# Designing a nanobody against a mannosyltransferase

The target is undecaprenyl-phosphate mannosyltransferase from Planctomycetota.

Target sequence: MRILVAIPVYNEEQYVTGVLAEVGKYTKDILVVDDGSTDETPSLLARQPVDVVRHKRNRGYGRSIRDAIRWASCYGYDWLITMDCDEQHEPRSLPDFFEAIEKAGKEDGHGADIISGSRYLHCEACGGGELVPEDRREINKTVTGWVKETLGYEITDSFCGFKACRVSGLRKMQLDRDGYAIPLQFWVQAKSHGLKVDEVPIRLIYNDPNRSFGEKLDDPAHRIALYREVWENELSRTANMRENCMPADCVEEKVEADASQA

Starting nanobody, numbered sequentially: QVQLQESGGGLVQAGGSLRLSCAASGRIPRTTVFGWFRQAPGKEREFVAAVGWTSGSTYNADSVKGRFTISRDNAKNTVSLQMNSLKPEDTAVYYCAAISIDYGSDEEYSYWGQGTQVTVSS

This is the structural model for those sequences.
Amino acid sequence: MRILVAIPVYNEEQYVTGVLAEVGKYTKDILVVDDGSTDETPSLLARQPVDVVRHKRNRGYGRSIRDAIRWASCYGYDWLITMDCDEQHEPRSLPDFFEAIEKAGKEDGHGADIISGSRYLHCEACGGGELVPEDRREINKTVTGWVKETLGYEITDSFCGFKACRVSGLRKMQLDRDGYAIPLQFWVQAKSHGLKVDEVPIRLIYNDPNRSFGEKLDDPAHRIALYREVWENELSRTANMRENCMPADCVEEKVEADASQA
Amino acid sequence: QVQLQESGGGLVQAGGSLRLSCAASGRIPRTTVFGWFRQAPGKEREFVAAVGWTSGSTYNADSVKGRFTISRDNAKNTVSLQMNSLKPEDTAVYYCAAISIDYGSDEEYSYWGQGTQVTVSS
């Protein structure tokens, strides 16, 4: 079983070396997707024992995730773990993901296909989600409720970027959002393909510098309304595709290689 | 680009009703939320209500729940705010706003109307 750890980065000169050193304690199969960094990140990465995909310019978080999926698919990995390069995702949680992957076993329809990290699961070592700002918790709780109500998934943290996914399951998805709304798309796609999900607790130090509801619209209710429109659009898109498809899969998003080394 | 024009403001006695309208022109993206906000003299602008352009889902601030109803009419490109049981504290300039998210890039764009005055006398 081959497992890839993929780490999207953009201007992470402060953290990238330390994070990669910690991840390297647990695995040698590491991909960094450098989303067009303009600081010292590229030169720091050149010295690291990791694979690097570098965008020519900033393309967005969702694009980096798609490129990681393509890399994992092209190089024959069975699982992809994504995690952030800041101190919000502790690499010491990686053994918990490896254990959950082993428990999920072979792709035989009985085990999980997605192992999602949660900042809100209770565990003595993990610290829960109390460090996350209140307005972010409210938004996440609401969207997580949609995931439960509409899709039947029993998860507690729909926006957590620390996930392990079967590459075979990811290849079925049509993930084409470039920005931070991609989790809404991810869950709808996961359900539409019958993927099974488990959770693992993770610990984060929340360093959110931004409440970006727009210059004059910082109310959580307005943000939730906007996310609802994105959610409804993805539900509608998926329903329309099923209605227009032949019995075989109609569309499968291919991961295209976009690797370059300076 | 979306342009917004409010109408329907005015003077009304406490307990009365008003209906605000917001006419939208230009192409309205599918992932758009229309909202009403208000600003009373000496106070910060506050959220009143929102409606999803495509979904029709509505959201209300607690201060107006049960009294105000937001709605949209896709055919007329309008958003309305029915305000019942008005109180002097509802006196404010009411602004129509639209927030859209660009598909793919997830960039957010916001557009605002010029505002319409609502005055509730005791």

Every structure and outcome here comes from computation, not from measurement.

## CDR1, CDR2 and CDR3

Round 1 combines T31Y, T54Y and D106V. In CDR1, T31 rests on the target's E229 and N233. In CDR2, T54's backbone hydrogen-bonds to E229. In CDR3, D106 forms a salt bridge with the target's R177 and hydrogen-bonds to the backbone of G179, Y180 and A181. How would affinity compare with the starting design, our template?

Prediction: Much lower. No reliable pose emerges. Valine cannot make aspartate's polar bonds, and the tyrosines may crowd the helix, but we cannot separate these effects.

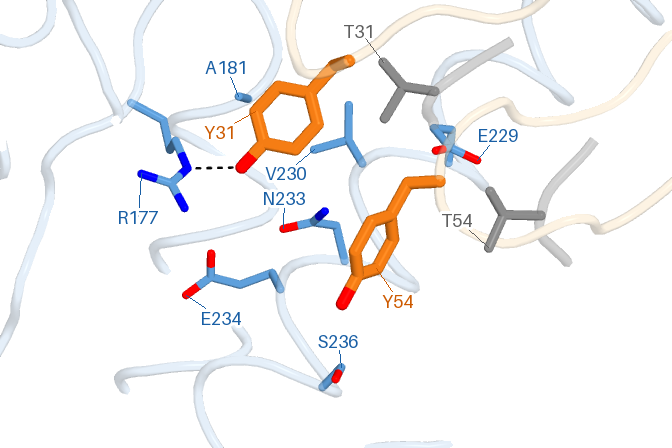
T31Y and T54Y near the target's E229, N233 and S236, with old side chains gray, new ones orange and target residues blue. In every panel, a dashed line is a polar contact in that particular model; the text follows the consensus of the predictions, so the two can differ.

Round 2 tries T54E alone, at the residue whose backbone bonds to the target's E229. Does the binder hold on more or less avidly?

Prediction: Less avidly, it seems. The binder cannot be placed with confidence. An added negative charge beside E229 is plausibly repelled.

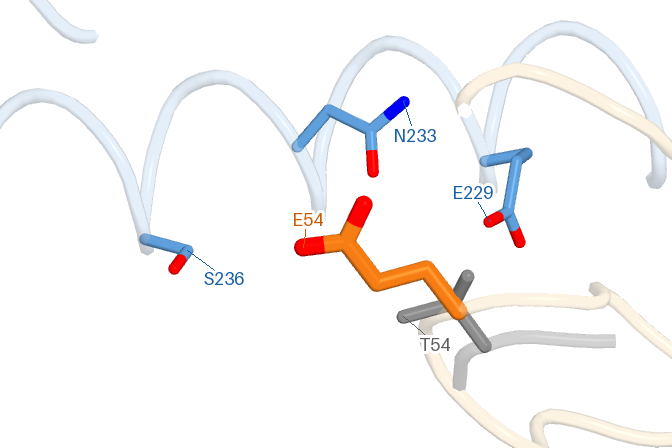
T54E with the target's E229, N233 and S236.

Round 3 makes I101L in CDR3, where isoleucine lies against the target's L226 and V230. Would this help or hurt?

Prediction: Neither, really. Leucine keeps L226 and loses V230, while the binder's T31 gains a hydrogen bond to N233. The two similar hydrophobic side chains appear interchangeable, and the template keeps I101.

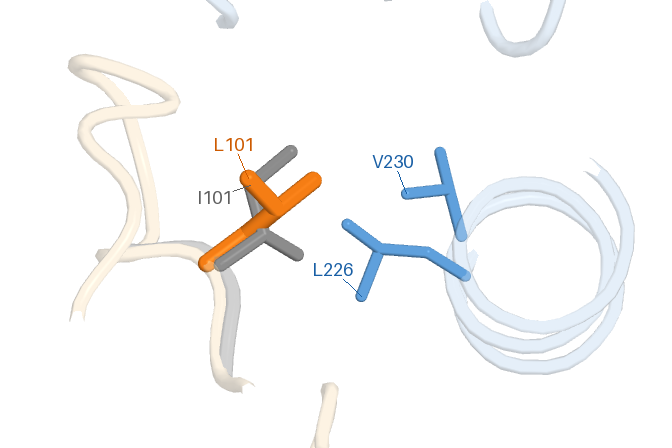
I101L beside the target's L226 and V230.

Round 4 makes I28T, at a CDR1 position with no lasting target contact. Would the binder bind any differently?

Prediction: No, essentially no differently. Threonine also stays clear of the target, which probably explains the indifference despite a few contact changes elsewhere. The template is unchanged.

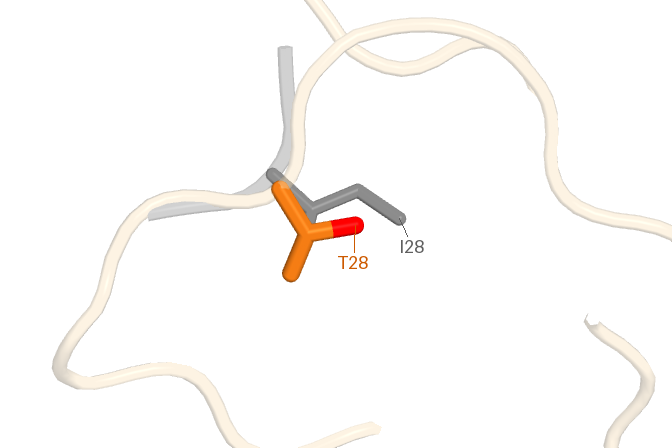
I28T, with no target residue near enough to draw.

## CDR3 and the target's D176–A181 loop

Round 5 makes D106E, lengthening the acid that pairs with the target's R177 and bonds to the G179–A181 backbone. Does the association become less stable?

Prediction: No, it becomes more stable. Glutamate gives up those hydrogen bonds but keeps the salt bridge and lies along R177, D178 and G179. Its extra reach may let the charges pair more comfortably. D106E enters the template.

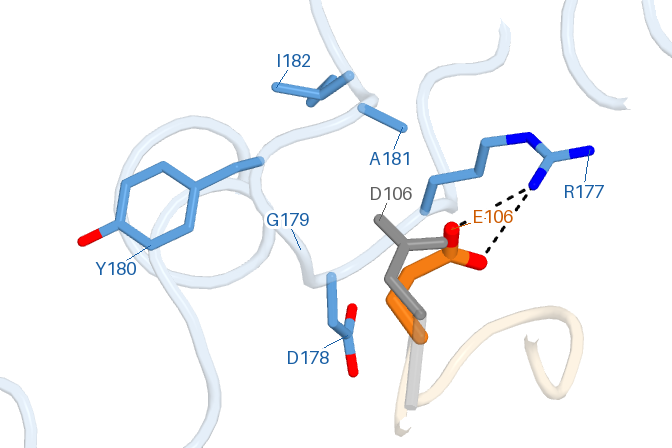
D106E with the target's loop from R177 to I182.

Round 6 makes Y103H. This CDR3 tyrosine hydrogen-bonds to the target's D176 and R237 and leans on D176 and R177. What happens to binding?

Prediction: It probably deteriorates. Histidine bonds to D176 and R177 but no longer to R237. The smaller ring may fill the site less well, and the bonds that the binder's E106 gains to the G179–A181 backbone do not compensate.

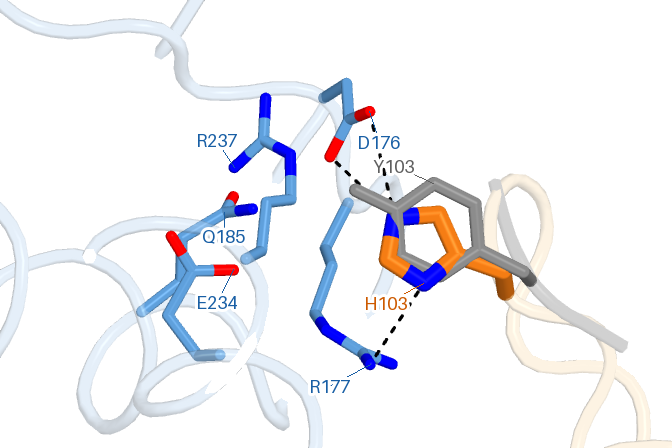
Y103H among the target's D176, R177, E234 and R237.

## Along the target's helix at L226–N233

Round 7 combines R30A, S55V and I101E. In CDR1, R30 only grazes the target's E229 and N233. In CDR2, S55 hydrogen-bonds to E229 through both backbone and side chain, and touches E232. I101 rests on L226. How would affinity compare with the template's?

Prediction: Much lower, with no dependable pose. Valine lacks serine's hydroxyl, and glutamate brings a charge to a hydrophobic contact. Either could be costly, but no single mutation can be blamed.

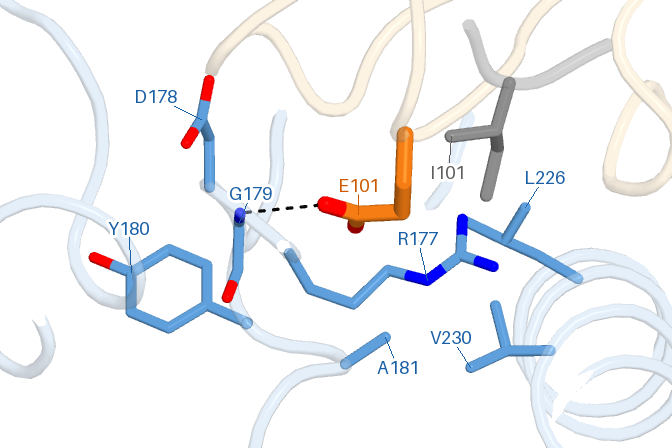
I101E near the target's R177, L226 and V230.

Round 8 makes S55R, replacing the serine that bonds to the target's E229 and touches E232. With arginine facing these acids, is binding more or less avid?

Prediction: Far less avid, it seems. Arginine touches E232 but forms no salt bridge. The bonds to E229 from binder positions 54 and 55 disappear, as does Y103's bond to R237. The close fit of a small hydroxyl seems to matter more here than complementary charge.

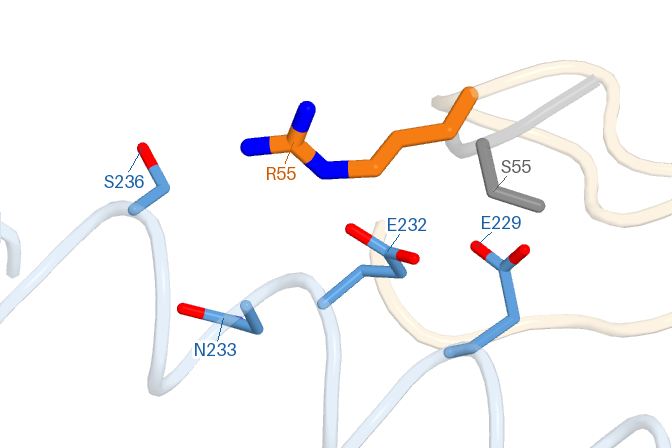
S55R beside the target's E229, E232 and N233.

Round 9 makes I101T, putting a smaller, polar residue where isoleucine meets the target's L226. Would it help or hurt?

Prediction: Help. Threonine only brushes R177, L226 and V230, but the binder's T31 now bonds to R177 and packs against it and V230. Meanwhile, Y103 loses its bonds to D176 and R237, and G104 its backbone bond to D178. Less bulk may let the loops resettle, though the contacts do not clearly explain the gain. I101T joins the template.

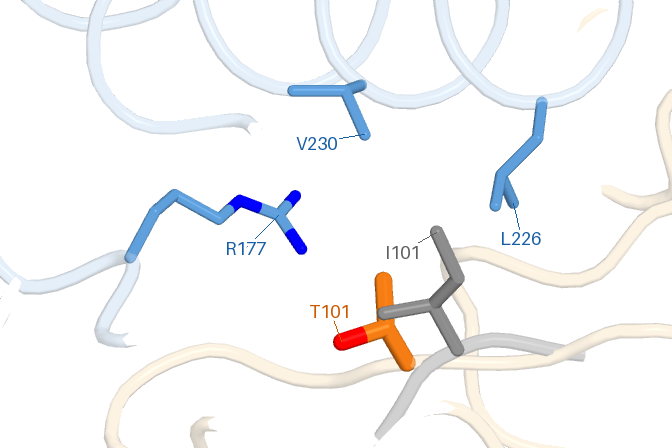
I101T with the target's R177, L226 and V230.

Round 10 combines T32W and V33F in CDR1 with Y103F. T32 skims the target's E229, and V33 sits on H222, A225, L226 and E229. Y103 now lies against D176, R177 and R237, bonding to E234 and the N233 backbone. Would the binder bind any differently?

Prediction: Yes, more strongly. The pose shifts. W32 has no stable target contact, and F33 covers the same residues as valine did. F103 moves onto Y180, A181 and Y227, with a backbone-to-backbone bond to Y180. The binder's R30 gains a salt bridge with D176. Better burial of aromatic rings is a plausible cause, but the credit belongs to the set, and all three mutations enter the template.

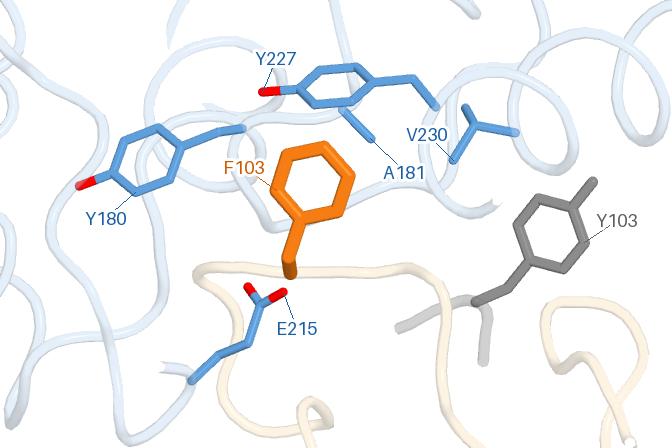
Y103F near the target's Y180, A181 and Y227, with the old binder laid onto the new pose.

## CDR3 from D102 to Y109

Round 11 makes D102E. The aspartate rests on the target's R177 and hydrogen-bonds to the backbone of D178 and G179. Does the association become less stable?

Prediction: Yes, much less stable. Glutamate gains a salt bridge with R177 and keeps the D178 bond, but loses the one to G179. The same lengthening was favorable at position 106, yet here the shorter acid apparently fits the target's backbone better.

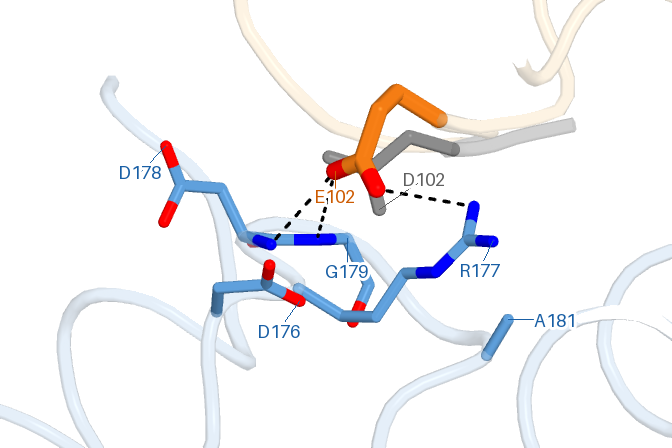
D102E with the target's R177, D178 and G179.

Round 12 makes E108N. This glutamate began with a salt bridge to the target's R223, but has no steady partner in the template. What happens to binding?

Prediction: It probably deteriorates sharply. Asparagine just reaches the target's K216. Elsewhere, the binder's R30 loses its backbone bond to N233, and S57 leaves E232. The local contacts do not explain so large a loss, which might reflect loop shape or overall charge.

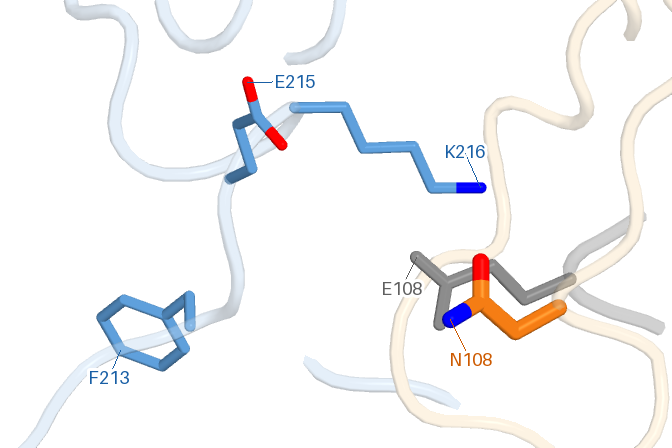
E108N near the target's F213, E215 and K216.

Round 13 makes Y109T, at another position without a persistent target contact. How would affinity compare with the template's?

Prediction: Lower. Threonine makes no contact either, yet the binder's R30 loses both hydrogen bonds to N233, and S57 again leaves E232. The tyrosine ring may support CDR3 from within the nanobody.

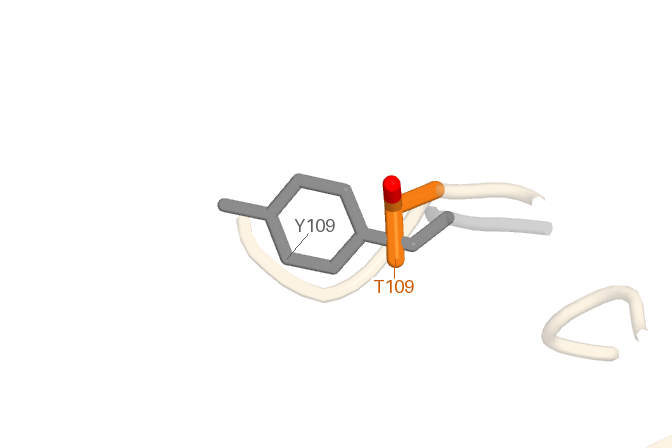
Y109T, with no target residue close enough to show.

## Charged residues around the interface

Round 14 makes R30N. The arginine forms a salt bridge with the target's D176 and two hydrogen bonds with N233, but also sits near the like charges of R177 and R237. Is binding more or less avid?

Prediction: Far less avid, it seems. Asparagine holds no steady contact, and the binder's S57 slips off E232. Arginine's reach and bonds appear to outweigh any repulsion.

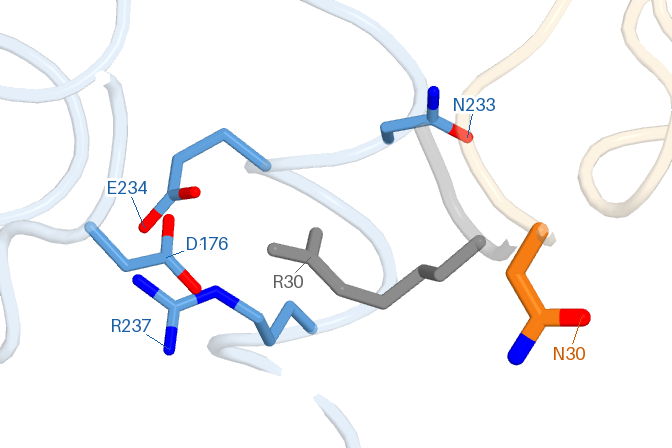
R30N with the target's D176, N233, E234 and R237.

Round 15 combines G104E, E106Q and E108I in CDR3. G104 lightly touches the target's G60, Y61 and D178–Y180. In the current pose, E106 forms salt bridges with R57 and R59, while E108 has no regular partner. Would these mutations help or hurt?

Prediction: Hurt, and badly. No trustworthy pose is found. Glutamine cannot form salt bridges, glutamate may not fit where glycine did, and position 108 has already proved sensitive. Their separate shares are unknown.

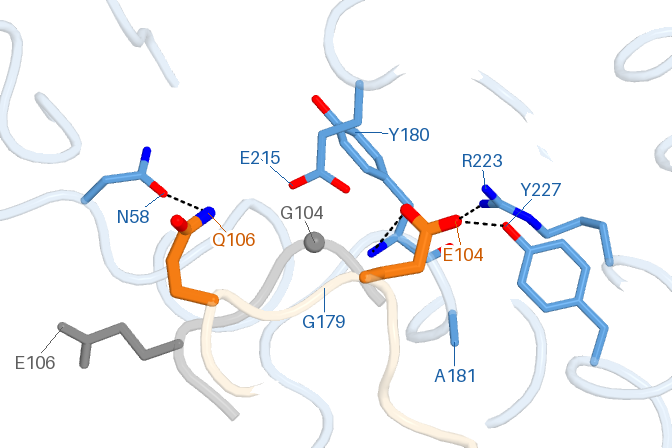
E106Q and G104E near the target's N58, G179, Y180 and A181.

Round 16 makes E106K, reversing the charge that faces the target's R57 and R59. Would the binder bind any differently?

Prediction: Yes, more weakly. Both salt bridges vanish, and lysine finds no lasting contact, probably because the arginines repel it.

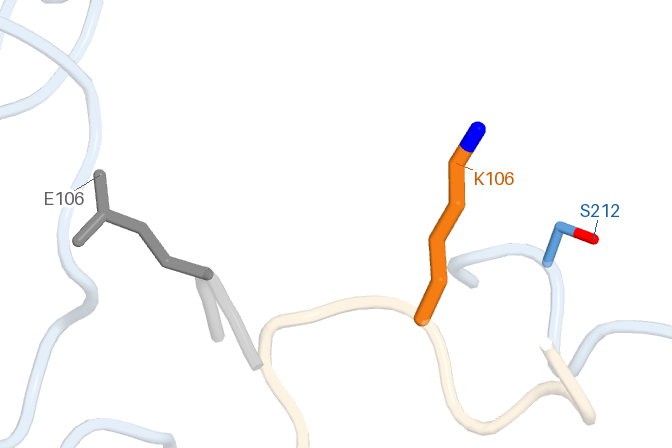
E106K near the target's S212, with the old binder laid onto the new pose.

## What this target favors

The best design is the template from round 10, carrying T32W, V33F, I101T, Y103F and D106E. It has a confidently modelled interface and is predicted to bind far better than the starting nanobody.

Final sequence: QVQLQESGGGLVQAGGSLRLSCAASGRIPRTWFFGWFRQAPGKEREFVAAVGWTSGSTYNADSVKGRFTISRDNAKNTVSLQMNSLKPEDTAVYYCAAISTDFGSEEEYSYWGQGTQVTVSS

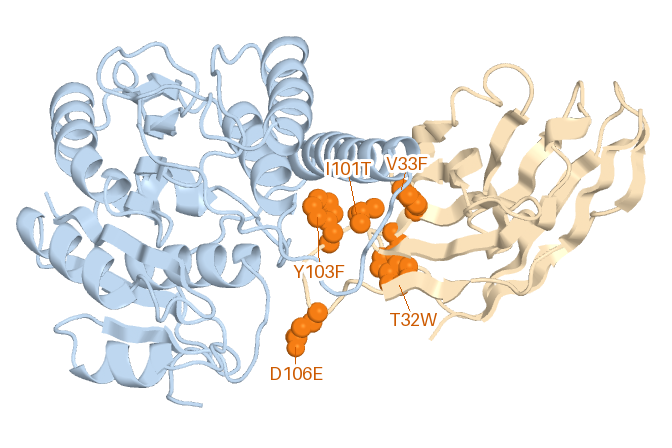
The whole final complex, with the target pale blue, the binder pale orange and side chains that differ from the start as orange spheres.

On the target's helix, the predictions favor aromatic cover of A221, H222, A225 and L226, supplied by the binder's F33, F37, F47 and Y59. The target's E229 takes hydrogen bonds from the hydroxyls of S55 and Y59.

Along the target's D176–A181 loop, they favor a small polar T101 bonding to R177, a short acidic D102 gripping the backbone, and F103 against Y180, A181 and nearby Y227, although that phenylalanine was only tested with other mutations. Two long, charged binder residues complete the interface: R30 reaches D176 and N233, and E106 meets R57 and R59.

The predictions argue against glutamate at binder positions 54 and 102, arginine at 55, histidine at 103, asparagine at 30 and lysine at 106. They also favor keeping E108 and Y109, which seem to matter even without steadily touching the target.